# Designing an antibody Fv against a bacterial RNA-binding protein

The target is a bacterial RNA-binding protein: MVELEKVLLNLVTPMVEEANSLDVRQMPSLNENEIILYVYAKSEDVARLIGRQGSMASALRQMMSIASRIEDKKITIKFETLTL

The starting antibody Fv, with each chain numbered sequentially, is: VH: QVQLVQSGAEVKKPGSSVKVSCKASGYSFTFNAVHWVRQAPGQGLEWIGYIIPVVDFIEYNQNFKDKATITADESTNTAYMELSSLRSEDTAFYFCARQESPNVYWGQGTTVTVSS VL: DIQLTQSPSSLSASVGDRVTMSCKSSQSLILFNNGKNVLAWYQQKPGKAPKLLIYWGSTLQSGVPSRFSGSGSGTDFTLTISSLQPEDIATYYCHQGLIQPTFGGGTKLEIK

Folding the sequences together gives this model.
């Protein structure tokens, strides 16, 4: 069994500057065949995780596609900034 | 030191639009979120949305999705908020704020007055 | 959406008093990875931009007097001024930054 929140958290942790502010949460989806994962980080780290033209976000989605086959569900990754 | 300087006060007629600017100085604009917040006379603070300019990542308060358009120009270190289809209820003080955790830097505010 | 309810809406107190005000969130503001609350307190004086006082629920911002403190966790939060000063006349807002930022309705503080 694969815990997708932990997989994504471990994947993004080395990519950020402030890992202690980093969090990953599964959020509800109306589609039972979809898993929505939100990555929370400070805005600077969200920018790193998205990358120019979305290049890093695309790489993250490709890596998570392997995990999605284990769960037999579509995985959607979204980003949220932690705001003061 | 980061400073945010907003464009000057605007007086507009109902149905028109306004574009408020927020220019950052002293640093690259690009990695930090720039937020927009409004405050109607005698009222509380309302978050409108934010942009992370380098990645063009934008989020809106649902109540402002059809009212506000947030953009940024990296080359001039300037964020913009355009308000469309102005109504008298849009009369407010509009702030930009740049979050550079744990610091938050605020613009001086821009008064937008909508009257016939 | 997360709703923040502040109480009281206005408050009058004397210089030197201990003042408390409340902020209640419709959902928990705890960040799972570090256990901290994504809750801030802002002070705003008329005609001025808001000033950050407290973040992470209880962390005092640099340059803010130590008479200000934040407490609470999850859904219930309190801002305390241990000894009210004349310059503390302002409206105080709580703010959550976990899910699409929102502000509370504010508590207006006046000096008797």
């Amino acid at each position: 069994m694969v815990e997708l929140e932990k997989v994504l958290l471990n994947l993004v942790t080395p990519m950020v500057e402030e890992a202690n502010s980093l969090d990953v949460r599964q959020m509800p989806s109306l589609n039972e065949n979809e898993i929505i994962l939100y990555v929370y980080a400070k805005s600077e780290d969200v920018a790193r995780l998205i990358g120019r033209q979305g290049s890093m976000a695309s790489a993250l989605r490709q890596m998570m596609s392997i995990a999605s086959r284990i769960e037999d569900k579509k995985i959607t990754i979204k980003f949220e900034t932690l705001t003061l | 030191q980061v400073q945010l300087v907003q464009s000057g006060a605007e007086v507009k007629k109902p149905g028109s639009s306004v574009k408020v600017s927020c220019k950052a100085s002293g640093y690259s604009f690009t990695f930090n979120a720039v937020h927009w917040v409004r405050q109607a006379p005698g009222q509380g603070l309302e978050w409108i949305g934010y942009i992370i300019p380098v990645v063009d990542f934008i989020e809106y308060n649902q109540n402002f999705k059809d009212k506000a358009t947030i953009t940024a120009d990296e080359s001039t270190n300037t964020a913009y908020m355009e308000l469309s289809s102005l109504r008298s209820e849009d009369t407010a003080f509009y702030f930009c704020a740049r979050q550079e955790s744990p610091n938050v830097y605020w613009g001086q505010g821009t008064t937008v007055t909508v009257s016939s | 959406d997360i709703q923040l309810t502040q109480s009281p809406s206005s408050l009058s107190a004397s210089v030197g008093d201990r003042v408390t005000m409340s902020c209640k969130s419709s959902q928990s503001l705890i960040l799972f990875n570090n256990g901290k609350n994504v809750l801030a307190w802002y002070q705003q004086k008329p005609g001025k931009a808001p000033k950050l006082l407290i973040y992470w629920g209880s962390t005092l911002q640099s340059g803010v007097p130590s008479r200000f403190s934040g407490s609470g966790s999850g859904t219930d939060f309190t801002l305390t001024i241990s000894s009210l000063q004349p310059e503390d006349i302002a409206t105080y807002y709580c703010h959550q930054g976990l899910i699409q930022p929102t502000f509370g309705g504010g508590t207006k503080l006046e000096i008797k």

Every structure and every effect on binding described here is predicted by computation, not measured.

## Binder loops facing the target's strands and helix

Q: What happens with light-chain N33->R, in CDR-L1?

A: Computed binding stays about the same, so the starting design remains the running best. Asparagine hydrogen-bonds to the backbone of target A19 and L22. Arginine gives up those bonds, lies against target L9 and D23, and bonds to D23 through its own backbone. The exchange appears roughly even.

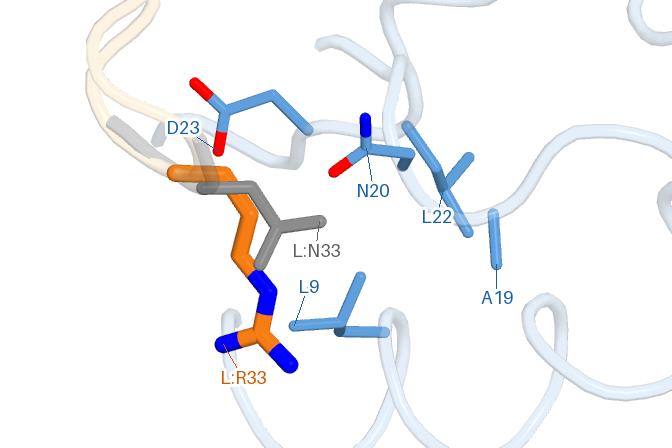
Light-chain N33->R, with the old side chain gray, the new one orange, and target residues including L9, A19, L22 and D23 blue. Dashes in these pictures mark polar contacts in a single prediction; only those that persist from model to model count as bonds in the text.

Q: How does light-chain L98->F, in CDR-L3, fare?

A: The modelled interaction gets stronger, and this variant becomes the running best. Leucine rests against target Y40, whereas phenylalanine also reaches target R25 and L82, although light-chain N33 slips off target D23. The flat ring probably fits well across the tyrosine, leucine and arginine surfaces here.

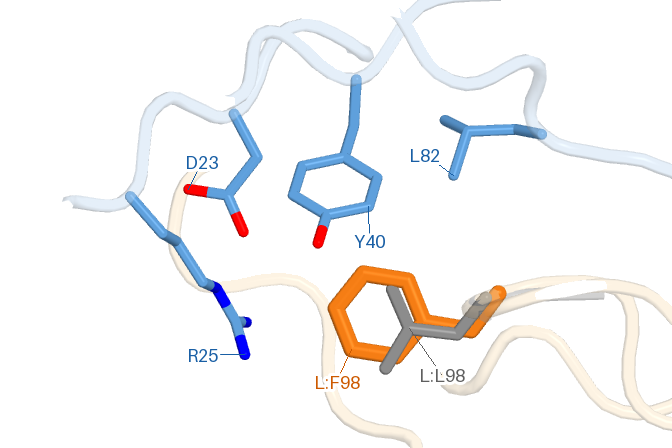
Light-chain L98->F beside target R25, Y40 and L82.

Q: Heavy-chain N32->Q lengthens an amide side chain in CDR-H1. What follows?

A: Computed binding hardly moves, and the edit is dropped. Asparagine both touches target E44 and hydrogen-bonds to it, while glutamine keeps only the touch. That particular bond seems to contribute little.

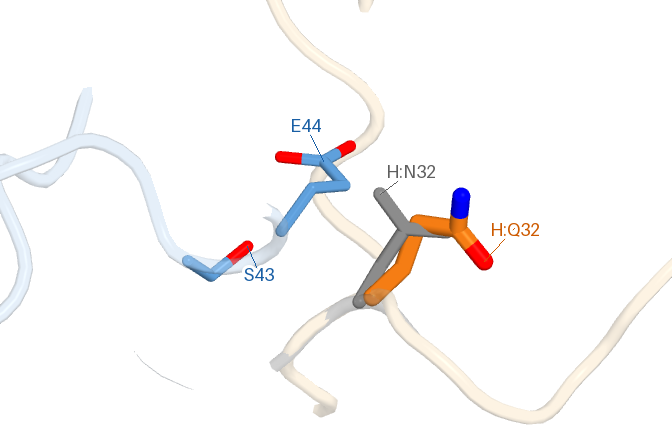
Heavy-chain N32->Q near target S43 and E44.

Q: What about heavy-chain V54->Y, in CDR-H2?

A: Computed binding goes up, and the edit joins the running best. In the design being edited, valine only grazes target A47. Tyrosine lies against target R52, and its backbone hydrogen-bonds to that residue. Aromatic rings pair well with arginine's flat, positively charged end, which may explain the gain.

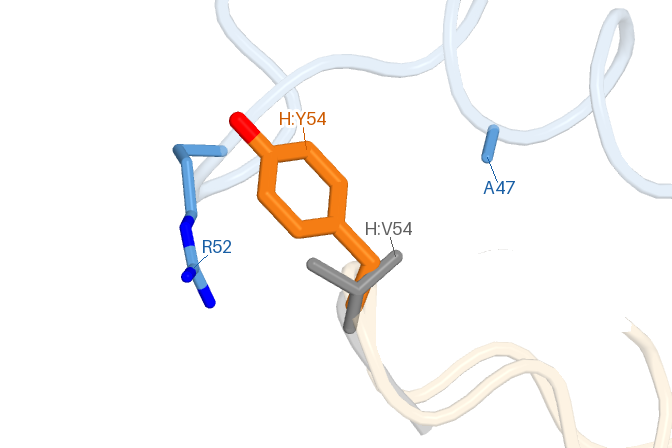
Heavy-chain V54->Y with target A47 and R52.

Q: Light-chain F32->Y adds a hydroxyl in CDR-L1. What does it do?

A: The modelled interaction is essentially unchanged, so phenylalanine stays. Either residue rests on target R25 and bonds through its backbone to target D23. The hydroxyl finds no new partner.

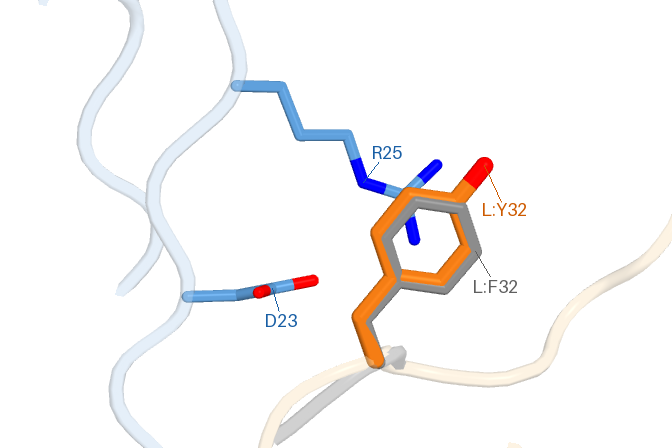
Light-chain F32->Y next to target D23 and R25.

Q: Back in CDR-L3, what comes of light-chain F98->W?

A: This variant is expected to be a weaker binder, and phenylalanine is kept. In the running best, phenylalanine contacts target R25 and Y40. Tryptophan contacts both and target L82 as well, so the contacts do not explain the loss. The larger ring may simply fit less comfortably.

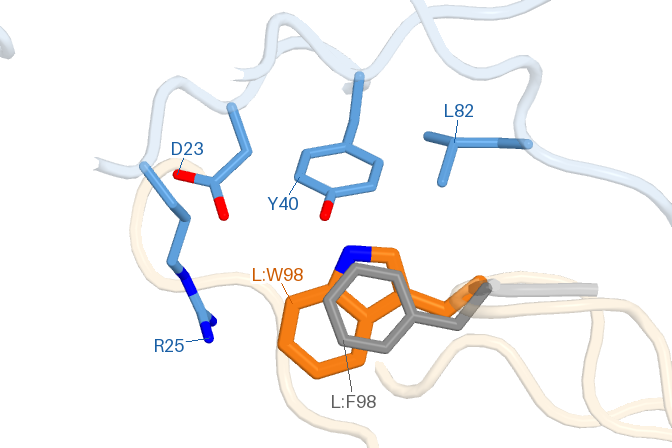
Light-chain F98->W among target R25, Y40 and L82.

Q: What if heavy-chain V55->S, in CDR-H2, comes together with light-chain N33->K, in CDR-L1?

A: Computed binding goes down, and neither edit is kept. Valine covers target A47, I50 and G51, but the small, polar serine holds only I50, with heavy-chain I52 and Y54 taking up the vacated contacts. Lysine loses asparagine's bonds to the backbone of target A19 and L22, and light-chain F32 leaves target R25. Arginine shed those same bonds harmlessly, which casts suspicion on the serine, but neither edit is tested alone.

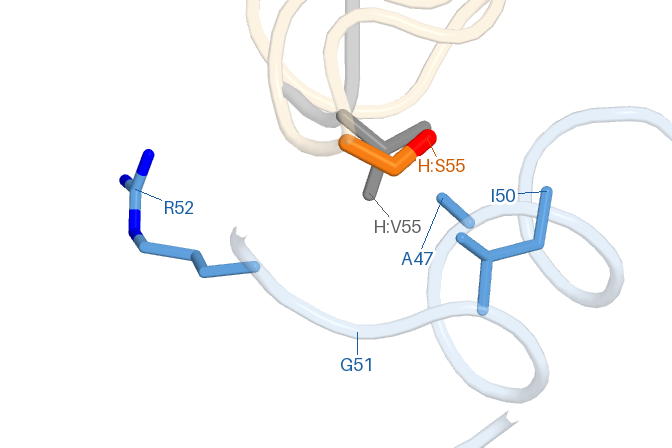
Heavy-chain V55->S beside target A47, I50, G51 and R52.

## CDR-H3 and the target's C-terminal tail

Q: What is the effect of heavy-chain N103->S?

A: Computed binding holds level, and the running best stands. Asparagine only brushes target L84, and serine has no consistent contact with the target, so there is apparently little to lose.

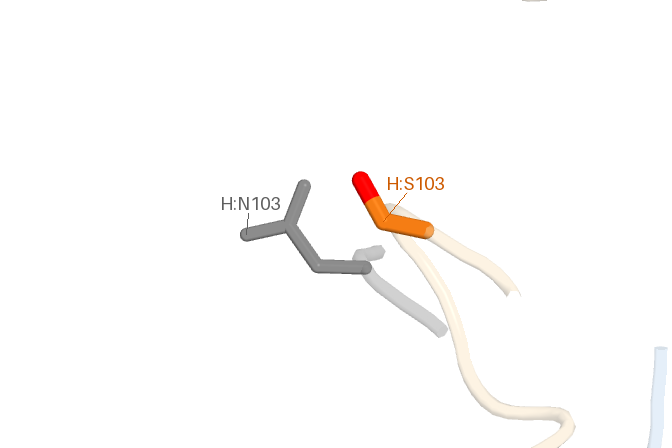
Heavy-chain N103->S, with no target residue close enough to be drawn.

Q: And nearby, heavy-chain S101->H?

A: The modelled interaction is about as strong as before, so serine remains. It skims target E44 and L84, while histidine settles against target K42 and L84. Extra contact does not automatically raise predicted affinity.

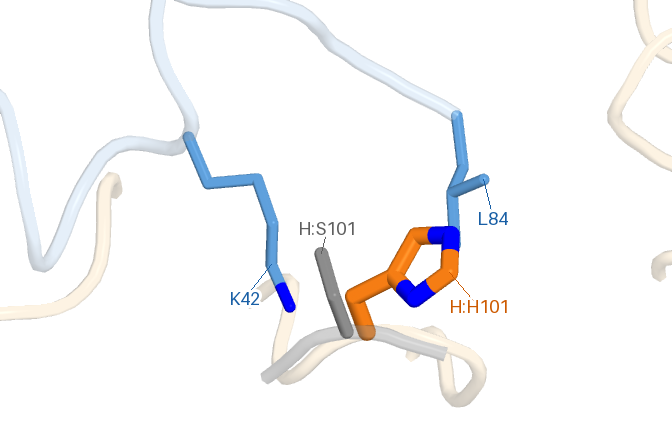
Heavy-chain S101->H with target K42 and L84.

Q: How does the design respond to heavy-chain Q99->Y?

A: The modelled interaction gets weaker, and the edit is discarded. Glutamine lies against target T83 and L84 and hydrogen-bonds to the backbone of target L82 and L84. Tyrosine retains only the T83 contact. The pose also shifts: heavy-chain F31 leaves target A47 and R48, and new bonds form to target S43 and E44. A bulky ring probably cannot replace an amide that fits against the tail's backbone.

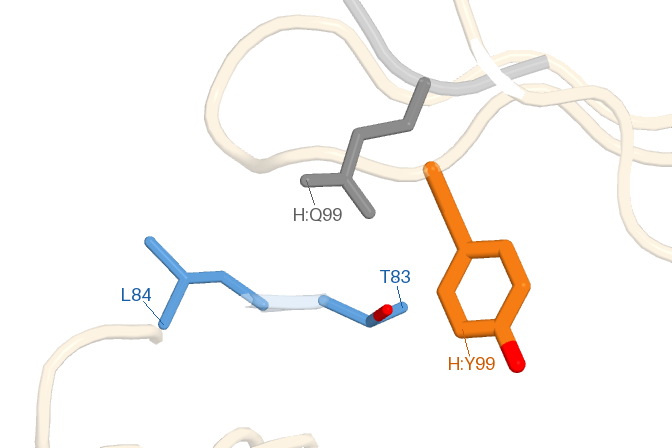
Heavy-chain Q99->Y near target T83 and L84, with the old binder laid onto the new pose.

Q: At the same position, what does heavy-chain Q99->E give?

A: Computed binding is little changed, and glutamine stays. Glutamate loses the bond to target L82 but keeps the contacts with target T83 and L84, including the bond to L84's backbone. Light-chain F98 also picks up target L82. Set beside tyrosine, this suggests that shape and the hold on L84 matter most.

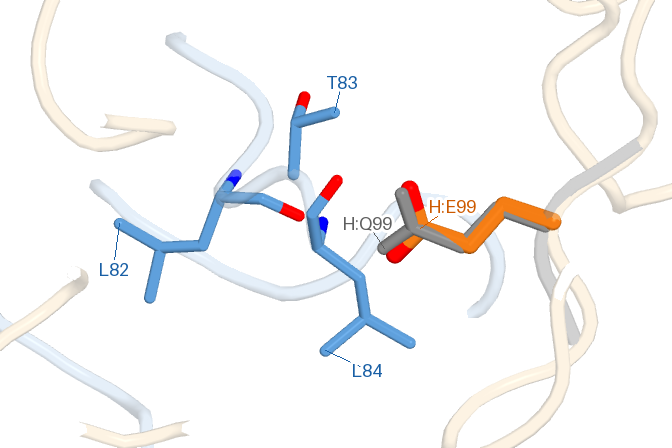
Heavy-chain Q99->E alongside target L82, T83 and L84.

## The light-chain side of the interface

Q: What results from pairing light-chain N34->Y, in CDR-L1, with light-chain P101->T, in CDR-L3?

A: The variant is expected to bind about equally well, and neither edit is carried forward. Tyrosine trades asparagine's bond to the backbone of target N20 for contact with target A19 and N20. Threonine sits against target T83 as proline does, and light-chain K36 gains a bond to target S21. The edits could each be neutral or could cancel.

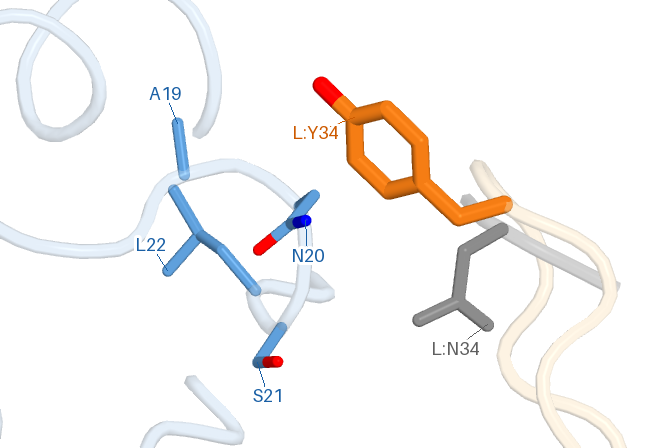
Light-chain N34->Y by target A19, N20 and S21.

Q: Where does light-chain L31->W, in CDR-L1, lead?

A: Computed binding goes down sharply, so leucine stays. Leucine nestles against target D23 and L82. Tryptophan keeps L82 but exchanges D23 for target S21 and Y40, while light-chain W56 loses S21 and light-chain F98 loses Y40. The large ring seems to crowd its neighbours away from their partners.

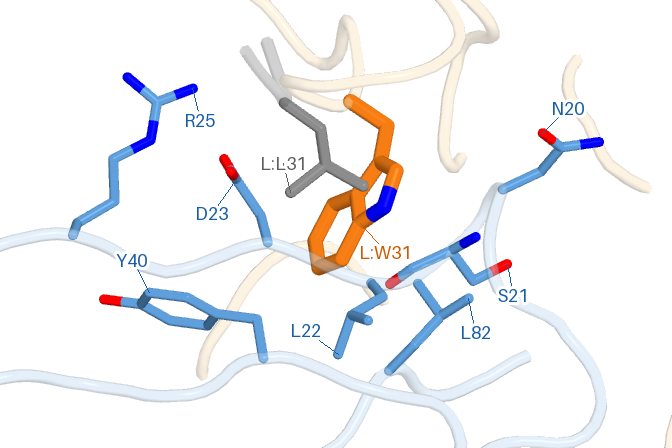
Light-chain L31->W amid target S21, D23, Y40 and L82.

## CDR-H1, CDR-H3 and CDR-L3

Q: What should we expect from heavy-chain H35->R, in CDR-H1?

A: The modelled interaction gets weaker, and histidine is retained. Both residues touch target T83, and arginine even adds a hydrogen bond to it, though light-chain W56 loses target S21. These contacts offer no clear explanation. Confining a long, charged side chain beside an uncharged threonine may cost more than the bond returns.

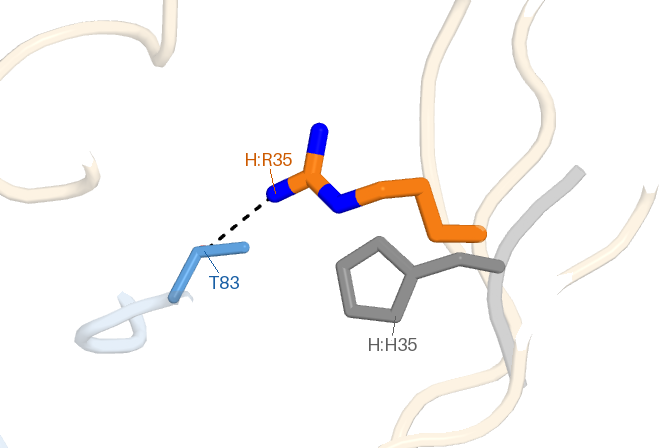
Heavy-chain H35->R next to target T83.

Q: In the same loop, how does heavy-chain N32->R turn out?

A: There is no real change in computed binding, and asparagine remains. Arginine replaces the hydrogen bond to target E44 with a salt bridge. Heavy-chain F31 also gains a backbone bond to target S43, and light-chain F98 reaches target L82. The charge pair may only repay the cost of shedding water.

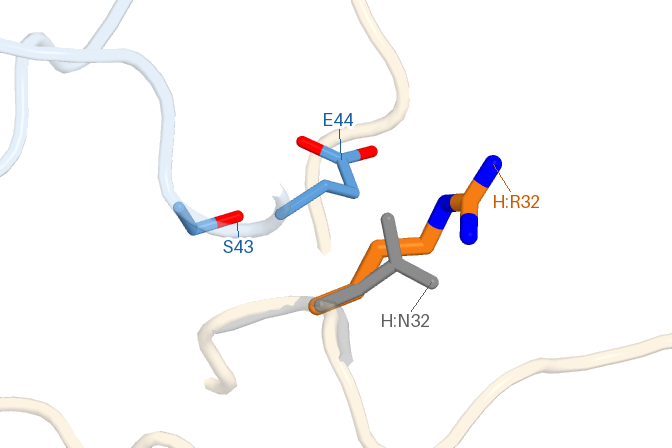
Heavy-chain N32->R facing target S43 and E44.

Q: Suppose heavy-chain F31->K, in CDR-H1, is combined with light-chain I99->T, in CDR-L3. What then?

A: This variant is expected to be a stronger binder, and both edits enter the running best. Phenylalanine lies against target E44, A47 and R48. Lysine keeps E44 and A47, and its backbone hydrogen-bonds to target S43 and to E44's backbone. Its charge may suit the acidic E44, although the positive R48 is also close.

At the other site, isoleucine grazes target Y40 and threonine grazes target E80. Elsewhere, light-chain L31 gains target S21, light-chain F98 gains target L82, and heavy-chain Q99 loses its bond to L82. Since neither edit appears alone, the credit belongs to the pair.

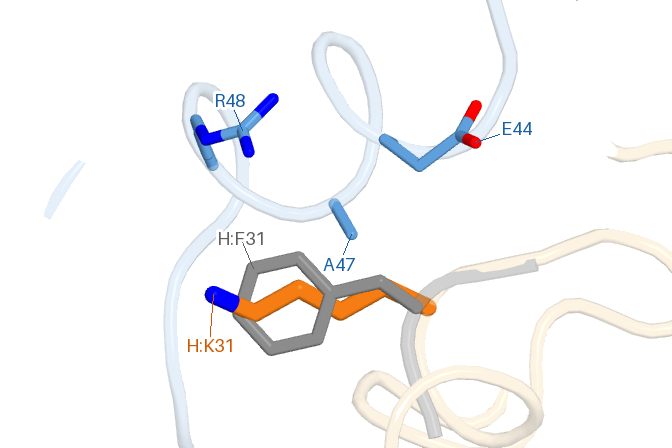
Heavy-chain F31->K with target E44, A47 and R48.

Q: Heavy-chain S101->G removes a side chain from CDR-H3. With what result?

A: The modelled interaction holds steady, and the edit is not kept. Serine and glycine both merely brush target L84. Heavy-chain Y50 gains a bond to the backbone of target T81, while heavy-chain Q99 loses contact with target T83. As with histidine, the position seems tolerant.

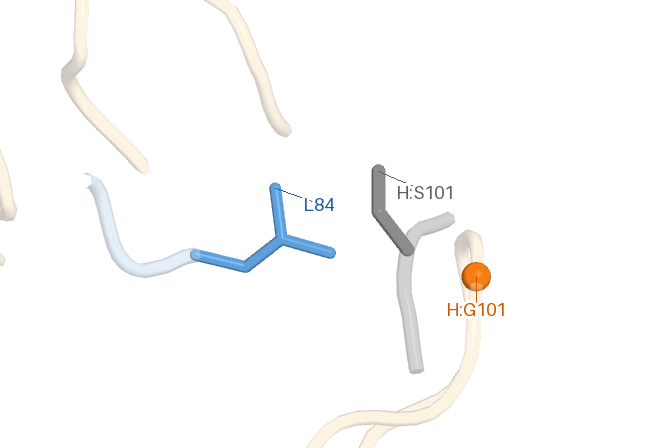
Heavy-chain S101->G near target L84.

Q: What do heavy-chain V104->Y, in CDR-H3, and light-chain P101->Q, in CDR-L3, do together?

A: The modelled interaction gets much weaker, and both are rejected. Valine rests on target L84, but tyrosine moves onto target T83, where glutamine loses most of proline's contact. Heavy-chain H35 also loses T83, and heavy-chain Q99 and light-chain Y42 lose their bonds to L84's backbone. New bonds to the backbone of target T81 and L82 do not compensate. Added bulk probably unseats the tail, though either edit could be responsible.

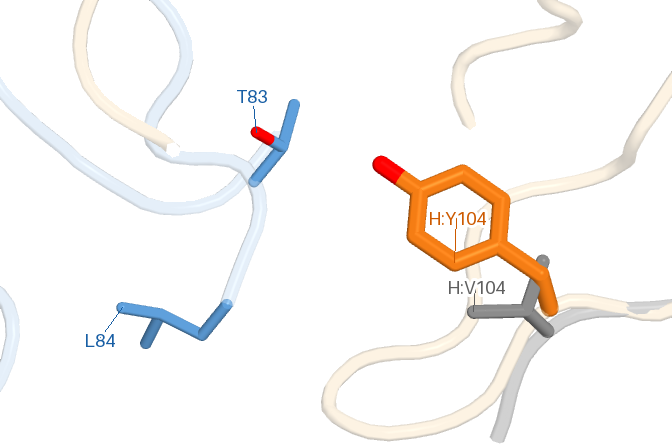
Heavy-chain V104->Y beside target T83 and L84.

## The interface as a whole

The overall best carries heavy-chain F31->K and V54->Y with light-chain L98->F and I99->T. It is expected to be a much stronger binder than the starting design, and its interface is predicted with confidence.

Its sequence is: VH: QVQLVQSGAEVKKPGSSVKVSCKASGYSFTKNAVHWVRQAPGQGLEWIGYIIPYVDFIEYNQNFKDKATITADESTNTAYMELSSLRSEDTAFYFCARQESPNVYWGQGTTVTVSS VL: DIQLTQSPSSLSASVGDRVTMSCKSSQSLILFNNGKNVLAWYQQKPGKAPKLLIYWGSTLQSGVPSRFSGSGSGTDFTLTISSLQPEDIATYYCHQGFTQPTFGGGTKLEIK

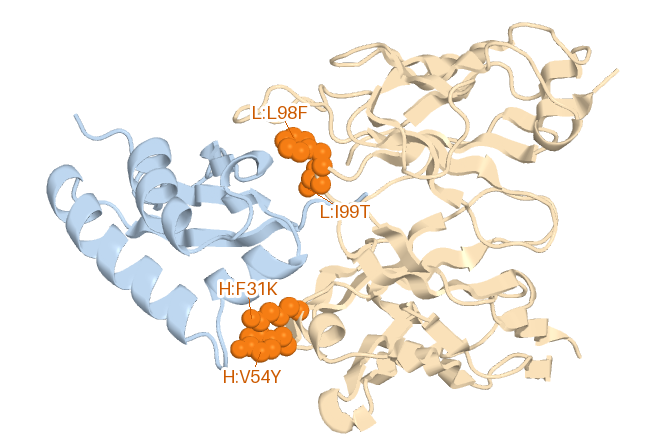
The whole final complex, with the target pale blue, the binder pale orange, and side chains that differ from the start as orange spheres.

The predictions favor a close fit around the target's tail, L82 to L84. That means histidine at heavy-chain 35, glutamine or the similarly shaped glutamate at heavy-chain 99, and leucine at light-chain 31. They also favor keeping the compact heavy-chain V104 and light-chain P101, along with the bonds from light-chain Y42 and H95 to the backbone of target L84.

Around that core, the predictions favor aromatic rings of suitable size: phenylalanine at light-chain 98 against target R25 and Y40, and tyrosine at heavy-chain 54 against target R52. On the evidence of paired edits only, they favor heavy-chain K31 with light-chain T99, and a nonpolar valine at heavy-chain 55 against the target's helix.

The edits tried singly at heavy-chain 32, 101 and 103 and light-chain 32 and 33 make little computed difference. The predictions argue against tryptophan at light-chain 31 or 98, tyrosine at heavy-chain 99, arginine at heavy-chain 35, and enlarging heavy-chain 104 and light-chain 101 together. Near this target's tail, they favor preserving the fit over adding bulk, even when that bulk brings new contacts.